The site on this HPr family phosphocarrier protein from Blautia poses a problem of mixed chemistry. Valine, isoleucine and leucine side chains form a greasy patch across its helices, with serines, charged residues and backbone polar groups close by. Covering such a surface means shedding water from both kinds of group, and any polar atom buried along the way needs a new partner.

The target sequence is: MILEVMLNSEKDAVDFVSKITTFPEHVDLSYGHYSVDAKSILGVLGIGVGKKVRLSVYSDDTKTLEESIRGYIAS

The starting design, a helical minibinder of 76 residues, is: SRRTRRELKEQLERFDKRILKMMQSEEFNEKEFKELKKEAKELYKEIKEAGGDEELLAMALLILRALHRYFAKARQ

Co-folded model of the target and the binder:
């Protein structure tokens, strides 16, 4: 499943990663040609904040994960 | 080389978790931040001495860049 998310600060990035790490699913965050593990705070900060980035969730059931990060989902 | 690629990668992954814990703290700890930055520079040098694996060097540079950005944010 693919979502667009936006993290507006380093504090948001820390909270986002903290939530993602509680789930067993493989999750990637990407921007342009860069792709990082969404469970890596260094990777997420390396992409940066304040822009729409692509979240790829590798699972058939993502409902609980989506609810956990709902505040960061961009629409 | 003295350290294997696997061992260096595991060190980088442990570093990521240490950074997350530091950033989750409500207070900025300048001493701990400076120690992490010093350790990250030493890890970068160790990767170069072990053959300079490009993927591992890129990971270490990401650590250094993230620490620099975290420090700049804390000074606002």
């Amino acid at each position: 499943m693919i979502l667009e998310v936006m993290l507006n600060s380093e504090k948001d990035a820390v909270d986002f990663v903290s939530k993602i790490t509680t789930f067993p699913e493989h999750v990637d965050l990407s921007y342009g040609h860069y792709s990082v593990d969404a469970k890596s705070i260094l990777g997420v900060l390396g992409i940066g904040v304040g822009k729409k980035v692509r979240l790829s969730v590798y699972s058939d059931d993502t409902k609980t994960l989506e609810e956990s990060i709902r505040g960061y989902i961009a629409s | 080389s003295r350290r294997t690629r696997r061992e260096l990668k595991e060190q980088l992954e442990r570093f990521d978790k240490r950074i997350l814990k530091m950033m989750q703290s409500e207070e900025f700890n300048e001493k701990e931040f400076k120690e992490l930055k010093k350790e990250a520079k030493e890890l970068y040098k160790e990767i170069k001495e072990a053959g300079g694996d490009e993927e591992l060097l890129a990971m270490a540079l990401l650590i250094l860049r993230a620490l620099h950005r975290y420090f700049a944010k804390a000074r606002q």

All structures and outcomes here are computed predictions that experiments would have to confirm.

In the starting model, the binder's first helix lays Asp16, Ile19, Leu20, Met23 and Gln24 against the target, and its third helix contributes Ile63 and Arg69. Each step changes the current lead, meaning the best design so far, and is judged against it.

## Step 1: L20I and R69Q

Together, L20I and R69Q rank lower than the starting design, which remains the current lead. Leu20 in the first helix rests on target Val17 and Ile41, while Arg69 in the third hydrogen bonds to the backbone of target Leu45. The variant cannot be placed reliably on the target. Isoleucine branches closer to the backbone and may fit the patch less well, but the effects of the two changes cannot be separated.

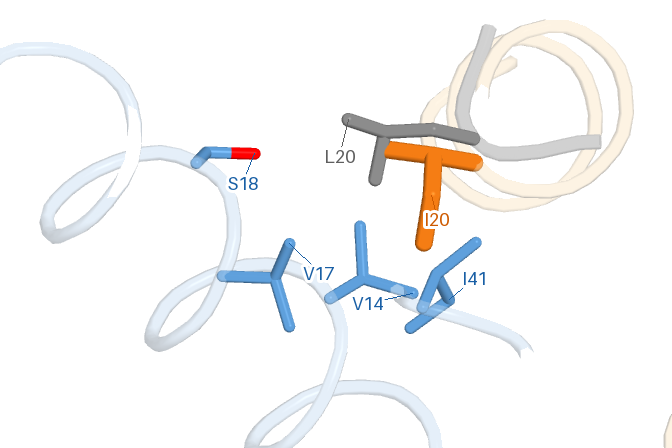
L20I is shown near target Val14, Val17, Ser18 and Ile41, with the variant laid onto the earlier pose, the old side chain gray, the new one orange and target residues blue. The close-ups each come from a single predicted structure, whose polar contacts are dashed; the text follows the consensus of the predictions, so the two can differ.

## Step 2: D16V

D16V ranks far lower and is dropped. Binder Asp16 lies against target Ser40 and Leu42, hydrogen bonding to Ser40 and to the backbone of Ile41 and Leu42. Here a target loop turns into a helix, and a carboxylate is a natural partner for the unpaired amides at a helix's start. Valine's side chain cannot accept these bonds, which probably explains why no dependable binding mode emerges.

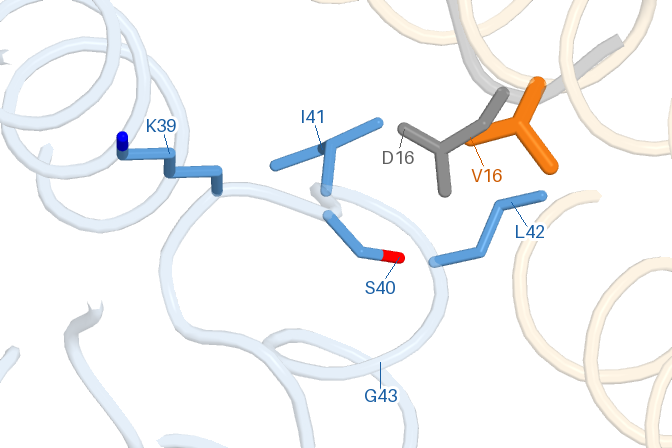
D16V, overlaid on the earlier pose, is shown beside target Lys39 through Gly43.

## Step 3: R69N

With R69N the design ranks higher and becomes the current lead. The arginine's hydrogen bond to the backbone of target Leu45 goes, and asparagine only grazes target Glu10. Perhaps a short, neutral side chain is easier to accommodate here, but the contacts do not explain the gain.

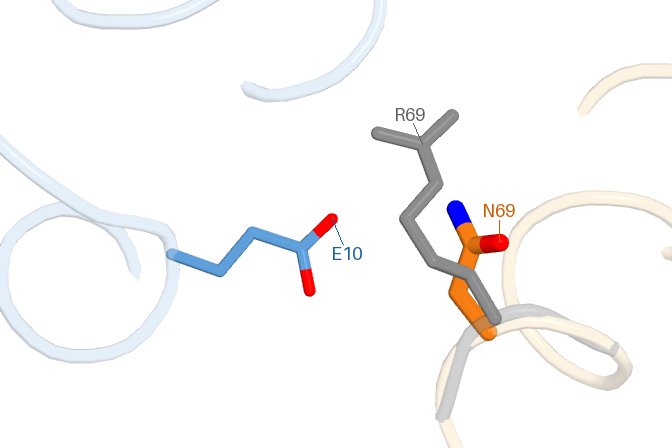
R69N is shown near target Glu10, with the old binder laid onto the new pose.

## Step 4: M23F

M23F sends the design far lower and is not kept. Met23, on the first helix, spans target Val14 and Leu45, whereas phenylalanine reaches only Val14. A salt bridge between binder Lys73 and target Glu10 also disappears. A flexible methionine can presumably follow this surface in a way that a rigid ring cannot.

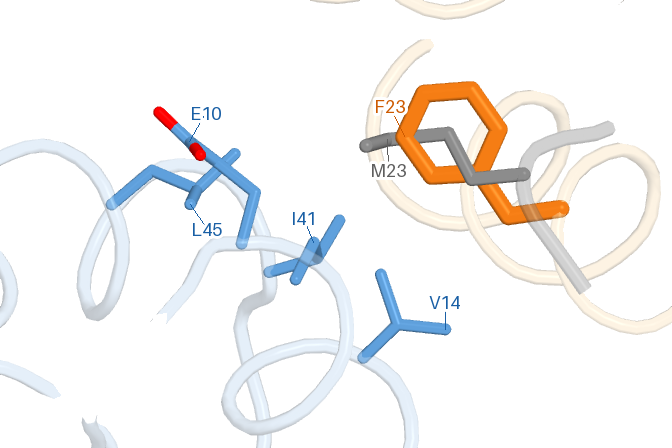
M23F is shown with target Glu10, Val14, Ile41 and Leu45.

## Step 5: Q24V

Q24V ranks lower, so glutamine stays. In the current lead, Gln24 hydrogen bonds to target Ser18, while valine leans on target Val14 instead. The contacts alone do not establish the cause, though a beta-branched residue may sit awkwardly in this part of the first helix.

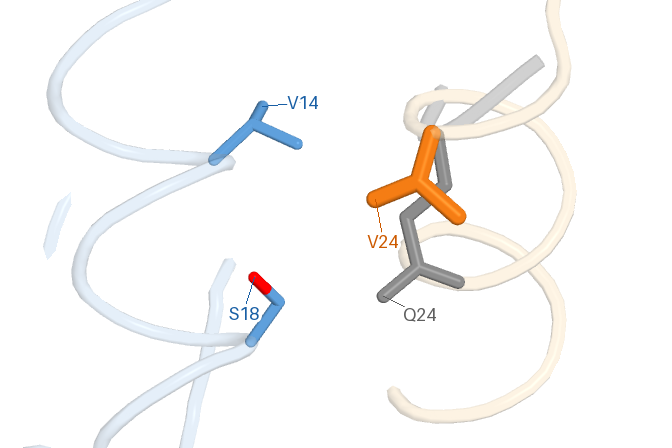
Q24V is shown with target Val14 and Ser18.

## Step 6: L20W and Q24V

Combining L20W with Q24V ranks far lower, and both are discarded. The current lead has Leu20 against target Val17 and Ile41 and Gln24 bonded to target Ser18, but the variant has no trustworthy placement. Since Q24V alone costs less, tryptophan probably adds to the damage, plausibly because its large ring does not fit where leucine does.

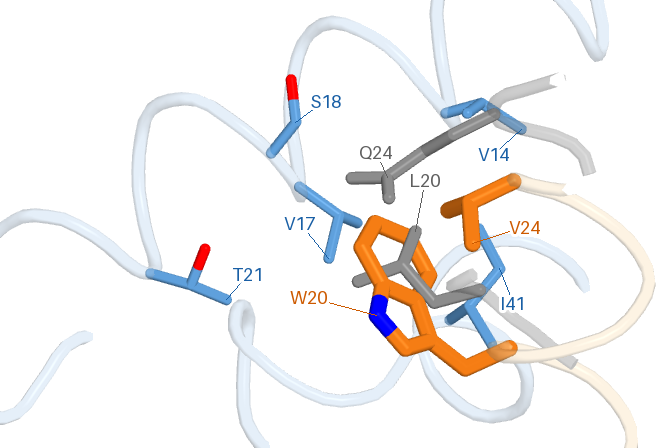
L20W and Q24V are shown with target Val14, Val17, Ser18, Thr21 and Ile41.

## Step 7: L12F and K31R

The pair L12F and K31R ranks far higher, and both join R69N in the current lead. Leu12 has no consistent target contact, but Phe12 reaches from the first helix to target Leu42. Position 31, in the second helix, makes no lasting contact as either lysine or arginine. Extra hydrophobic cover from the ring is the likelier explanation, although neither change is tested alone. The gain comes despite losing the salt bridge from binder Lys73 to target Glu10, which suggests that this bridge is dispensable.

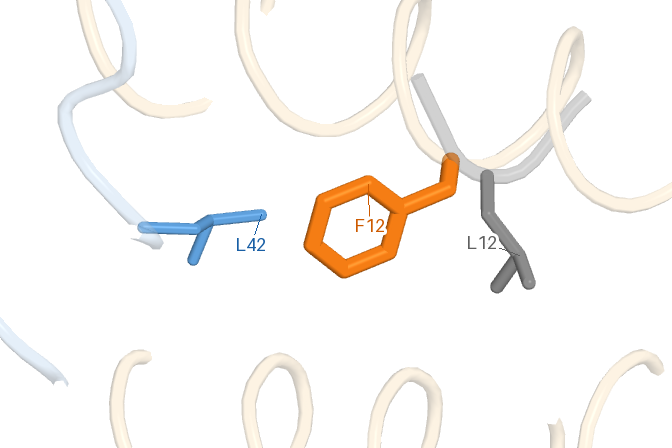
L12F is shown beside target Leu42.

## Step 8: Q24N and R65K

Q24N with R65K ranks lower, leaving the current lead in place. Binder Asn24 retains the hydrogen bond to target Ser18 and adds contact with target Val14. Position 65, in the third helix, has no stable contact before or after. Nothing in these contacts accounts for the decline or assigns it to either change.

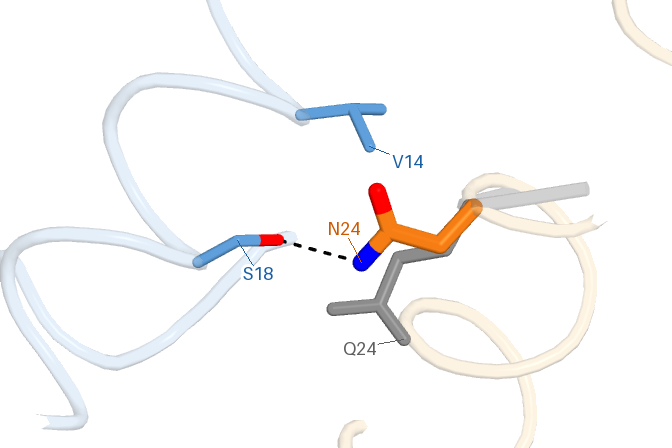
Q24N is shown with target Val14 and Ser18.

## Step 9: I63W and N69H

The variant carrying I63W and N69H comes out far lower and is set aside. Both third-helix positions keep their partners: tryptophan meets target Leu42 as isoleucine does, and histidine preserves the hydrogen bond that Asn69 now makes to target Glu10. Binder Ala66 also gains contact with target Leu42 and Leu45, as does binder Lys73 with Glu10. More contact need not mean a better fit. The bulky tryptophan may shift how the helix sits, though histidine could share the blame.

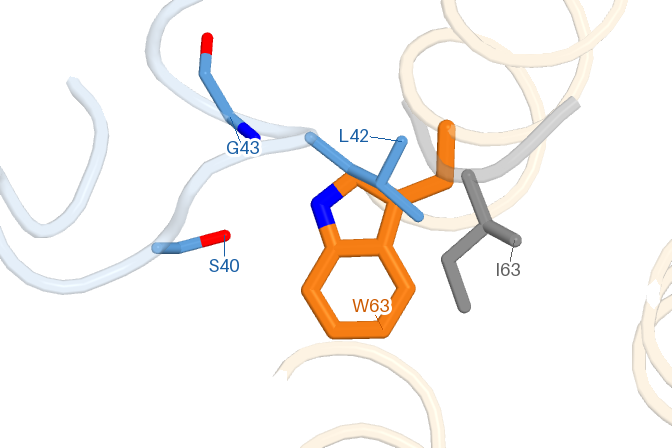
I63W is shown with target Ser40, Leu42 and Gly43, with the old binder laid onto the new pose.

## Step 10: D16K

D16K ranks far lower and is not carried forward. Aspartate's hydrogen bonds to target Ser40 and the Ile41 and Leu42 backbone give way to a model with no reliable docking. Lysine is polar, but it is a positively charged donor facing amides that are donors themselves. As with valine, the missing acceptor is the likely problem.

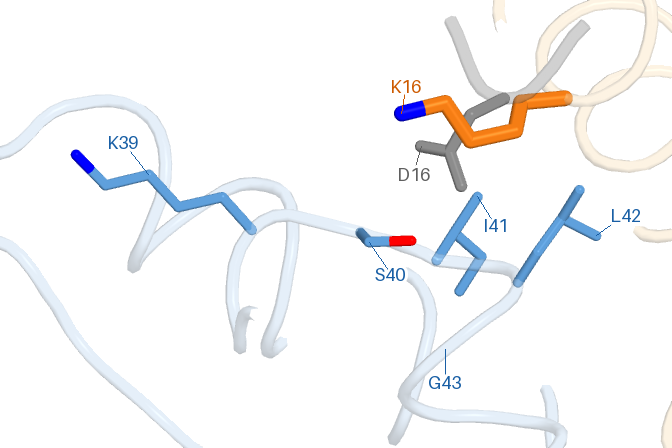
D16K is shown beside target Lys39 through Gly43.

## Step 11: T4I and I63M

Making T4I and I63M together puts the design far lower, so neither stays. Binder position 4 lies in a loop, without persistent target contact in either form. Met63 still touches target Leu42, and binder Ala66 picks up target Leu45, but binder Asn69 loses its hydrogen bond to target Glu10. This hints that the third helix settles differently without isoleucine, although an effect of T4I cannot be excluded.

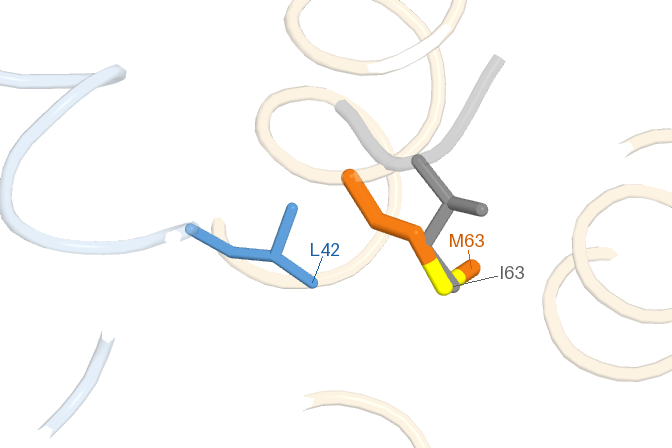
I63M is shown beside target Leu42.

## Step 12: L62R and I63M

L62R paired with I63M also ranks far lower and is rejected. Leu62, in the third helix, covers target Leu42 and Gly46, whereas arginine keeps only Gly46 and brings a charge to a greasy surface. Met63 stays on Leu42, and again binder Ala66 gains target Leu45 while binder Asn69 loses its bond to target Glu10. The repeated pattern casts suspicion on I63M, the shared change, and leaves arginine's own cost uncertain.

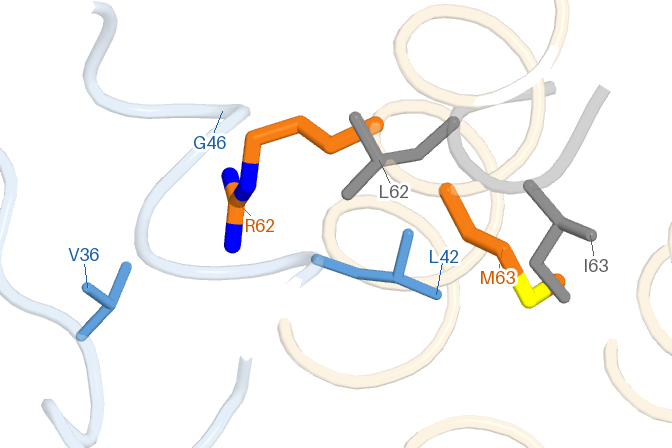
L62R and I63M are shown with target Val36, Leu42 and Gly46.

## Step 13: A66V

A66V ranks higher and is taken into the current lead. Ala66, in the third helix, only brushes target Leu42, while valine sits against both Leu42 and Leu45. Its added methyl groups appear to fill spare room over the hydrophobic patch, and because the change comes alone, the credit is its own.

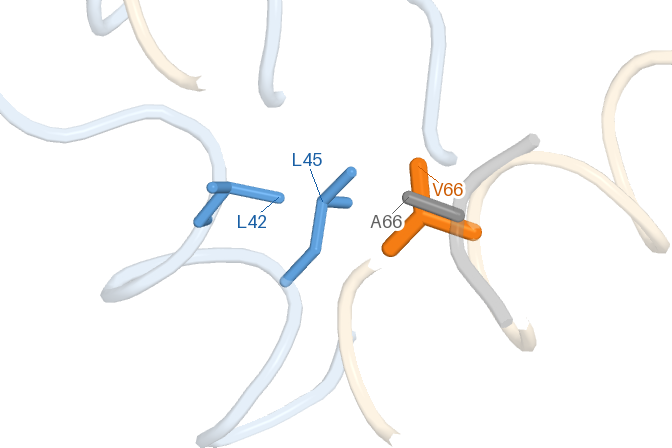
A66V is shown with target Leu42 and Leu45.

## Step 14: R14K

R14K leaves the ranking essentially unchanged and is not adopted. Neither side chain at this first-helix position engages the target consistently, and the positive charge is conserved.

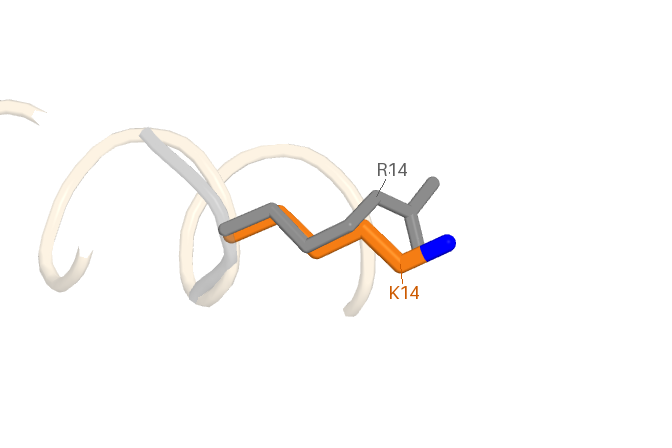
R14K is shown, with no target residue near enough to draw.

## Step 15: K17R

K17R ranks about level with the current lead, which keeps its lysine. Although next to binder Asp16 in sequence, position 17 makes no sustained contact before or after, presumably because the turn of the helix points it elsewhere.

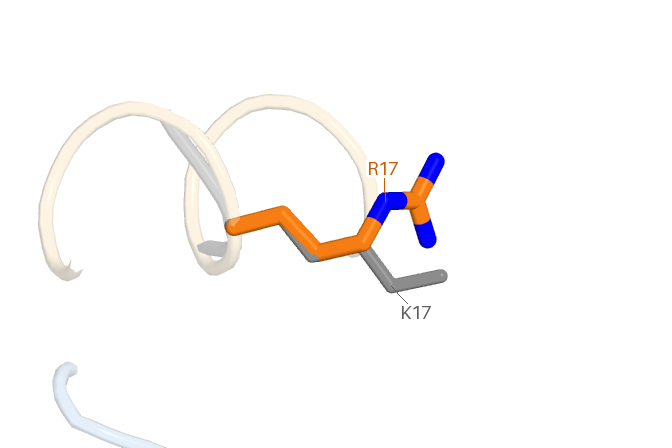
K17R is shown, with no target residue within drawing range.

## Step 16: R2M

With R2M the ranking hardly moves, and arginine is retained. This loop position near the binder's amino terminus has no regular target partner in either form, so removing its charge probably matters little to the interface.

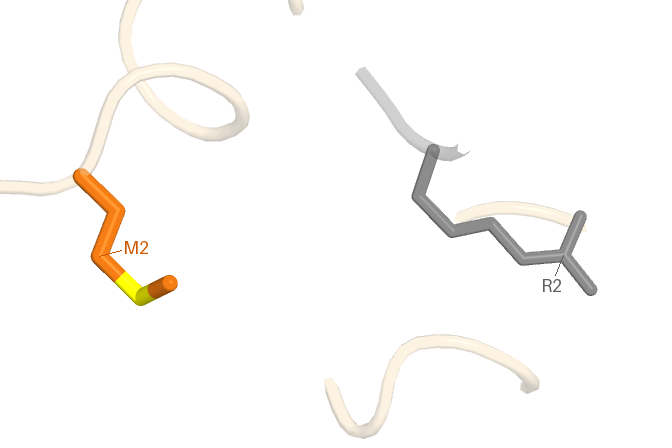
R2M is shown with the old binder laid onto the new pose and no target residue close enough to include.

## Step 17: D16F and R65A

D16F together with R65A ranks far lower, and neither is kept. In the current lead, Asp16 bonds to target Ser40 and the Ile41 and Leu42 backbone, while Arg65 merely skims target Leu45 and Gly46. The variant finds no convincing position on the target. R65A may contribute, but the valine and lysine results point to the loss of aspartate as the main cause.

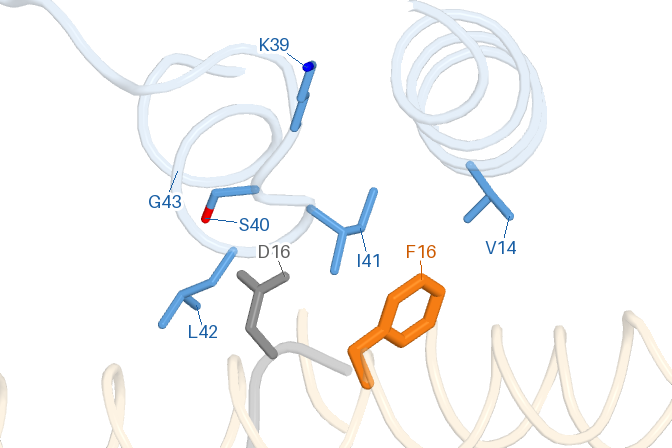
D16F is shown with target Val14 and Lys39 through Gly43.

## Step 18: Q24A

Q24A ranks about the same, so the current lead stands. Glutamine's hydrogen bond to target Ser18 is replaced by glancing contact with target Val14 and Ser18. That bond therefore seems to add little, and valine's earlier penalty more likely reflects its shape or weaker preference for helices.

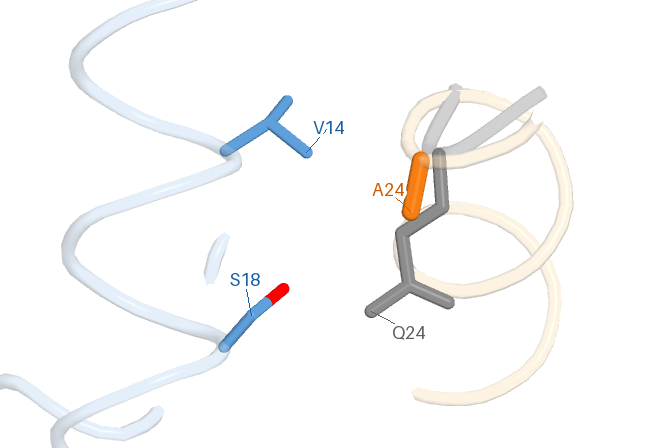
Q24A is shown with target Val14 and Ser18.

## The resulting design

The best design overall carries L12F, K31R, A66V and R69N. It ranks far higher than the start, and its interface is predicted with confidence.

Its sequence is: SRRTRRELKEQFERFDKRILKMMQSEEFNEREFKELKKEAKELYKEIKEAGGDEELLAMALLILRVLHNYFAKARQ

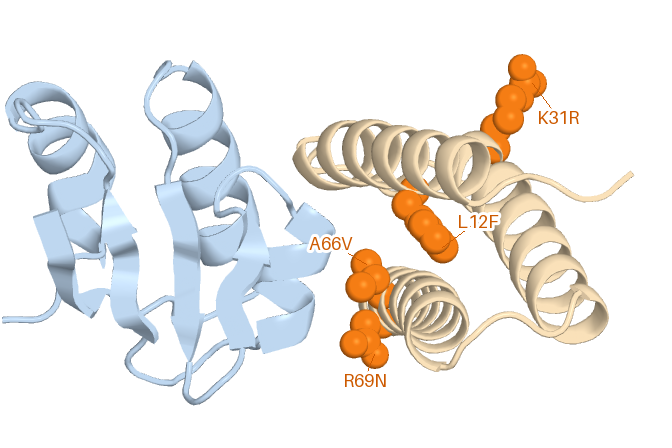
The whole final complex is shown with the target pale blue, the binder pale orange and the side chains that differ from the start as orange spheres.

## What this target wants

The predictions favor a polar anchor beside closely fitted hydrophobic packing. The anchor is binder Asp16, whose carboxylate meets target Ser40 and the backbone of Ile41 and Leu42. Every variant that replaces it, whether with an aliphatic, aromatic or positive residue, ranks far lower.

Target Leu42 is the hub of the packing, contacted by binder Ile19, Leu62, Ile63 and Val66, with Val66 also reaching target Leu45. Binder Leu20 covers target Val17 and Ile41, and the flexible binder Met23 spans target Val14 and Leu45. Nonpolar side chains of moderate size are favored throughout this patch. Binder Phe12 with Arg31, and Asn69, are favored too, although none is among the steady contacts of the final model.

The predictions argue against aromatic bulk at binder position 23 and, on the less certain evidence of paired changes, against replacing Leu20 or Ile63 or putting a charge at position 62. Binder position 24 accepts glutamine or alanine more readily than valine, while the changes tried at binder positions 2, 14 and 17, off the contact surface, offer no predicted benefit.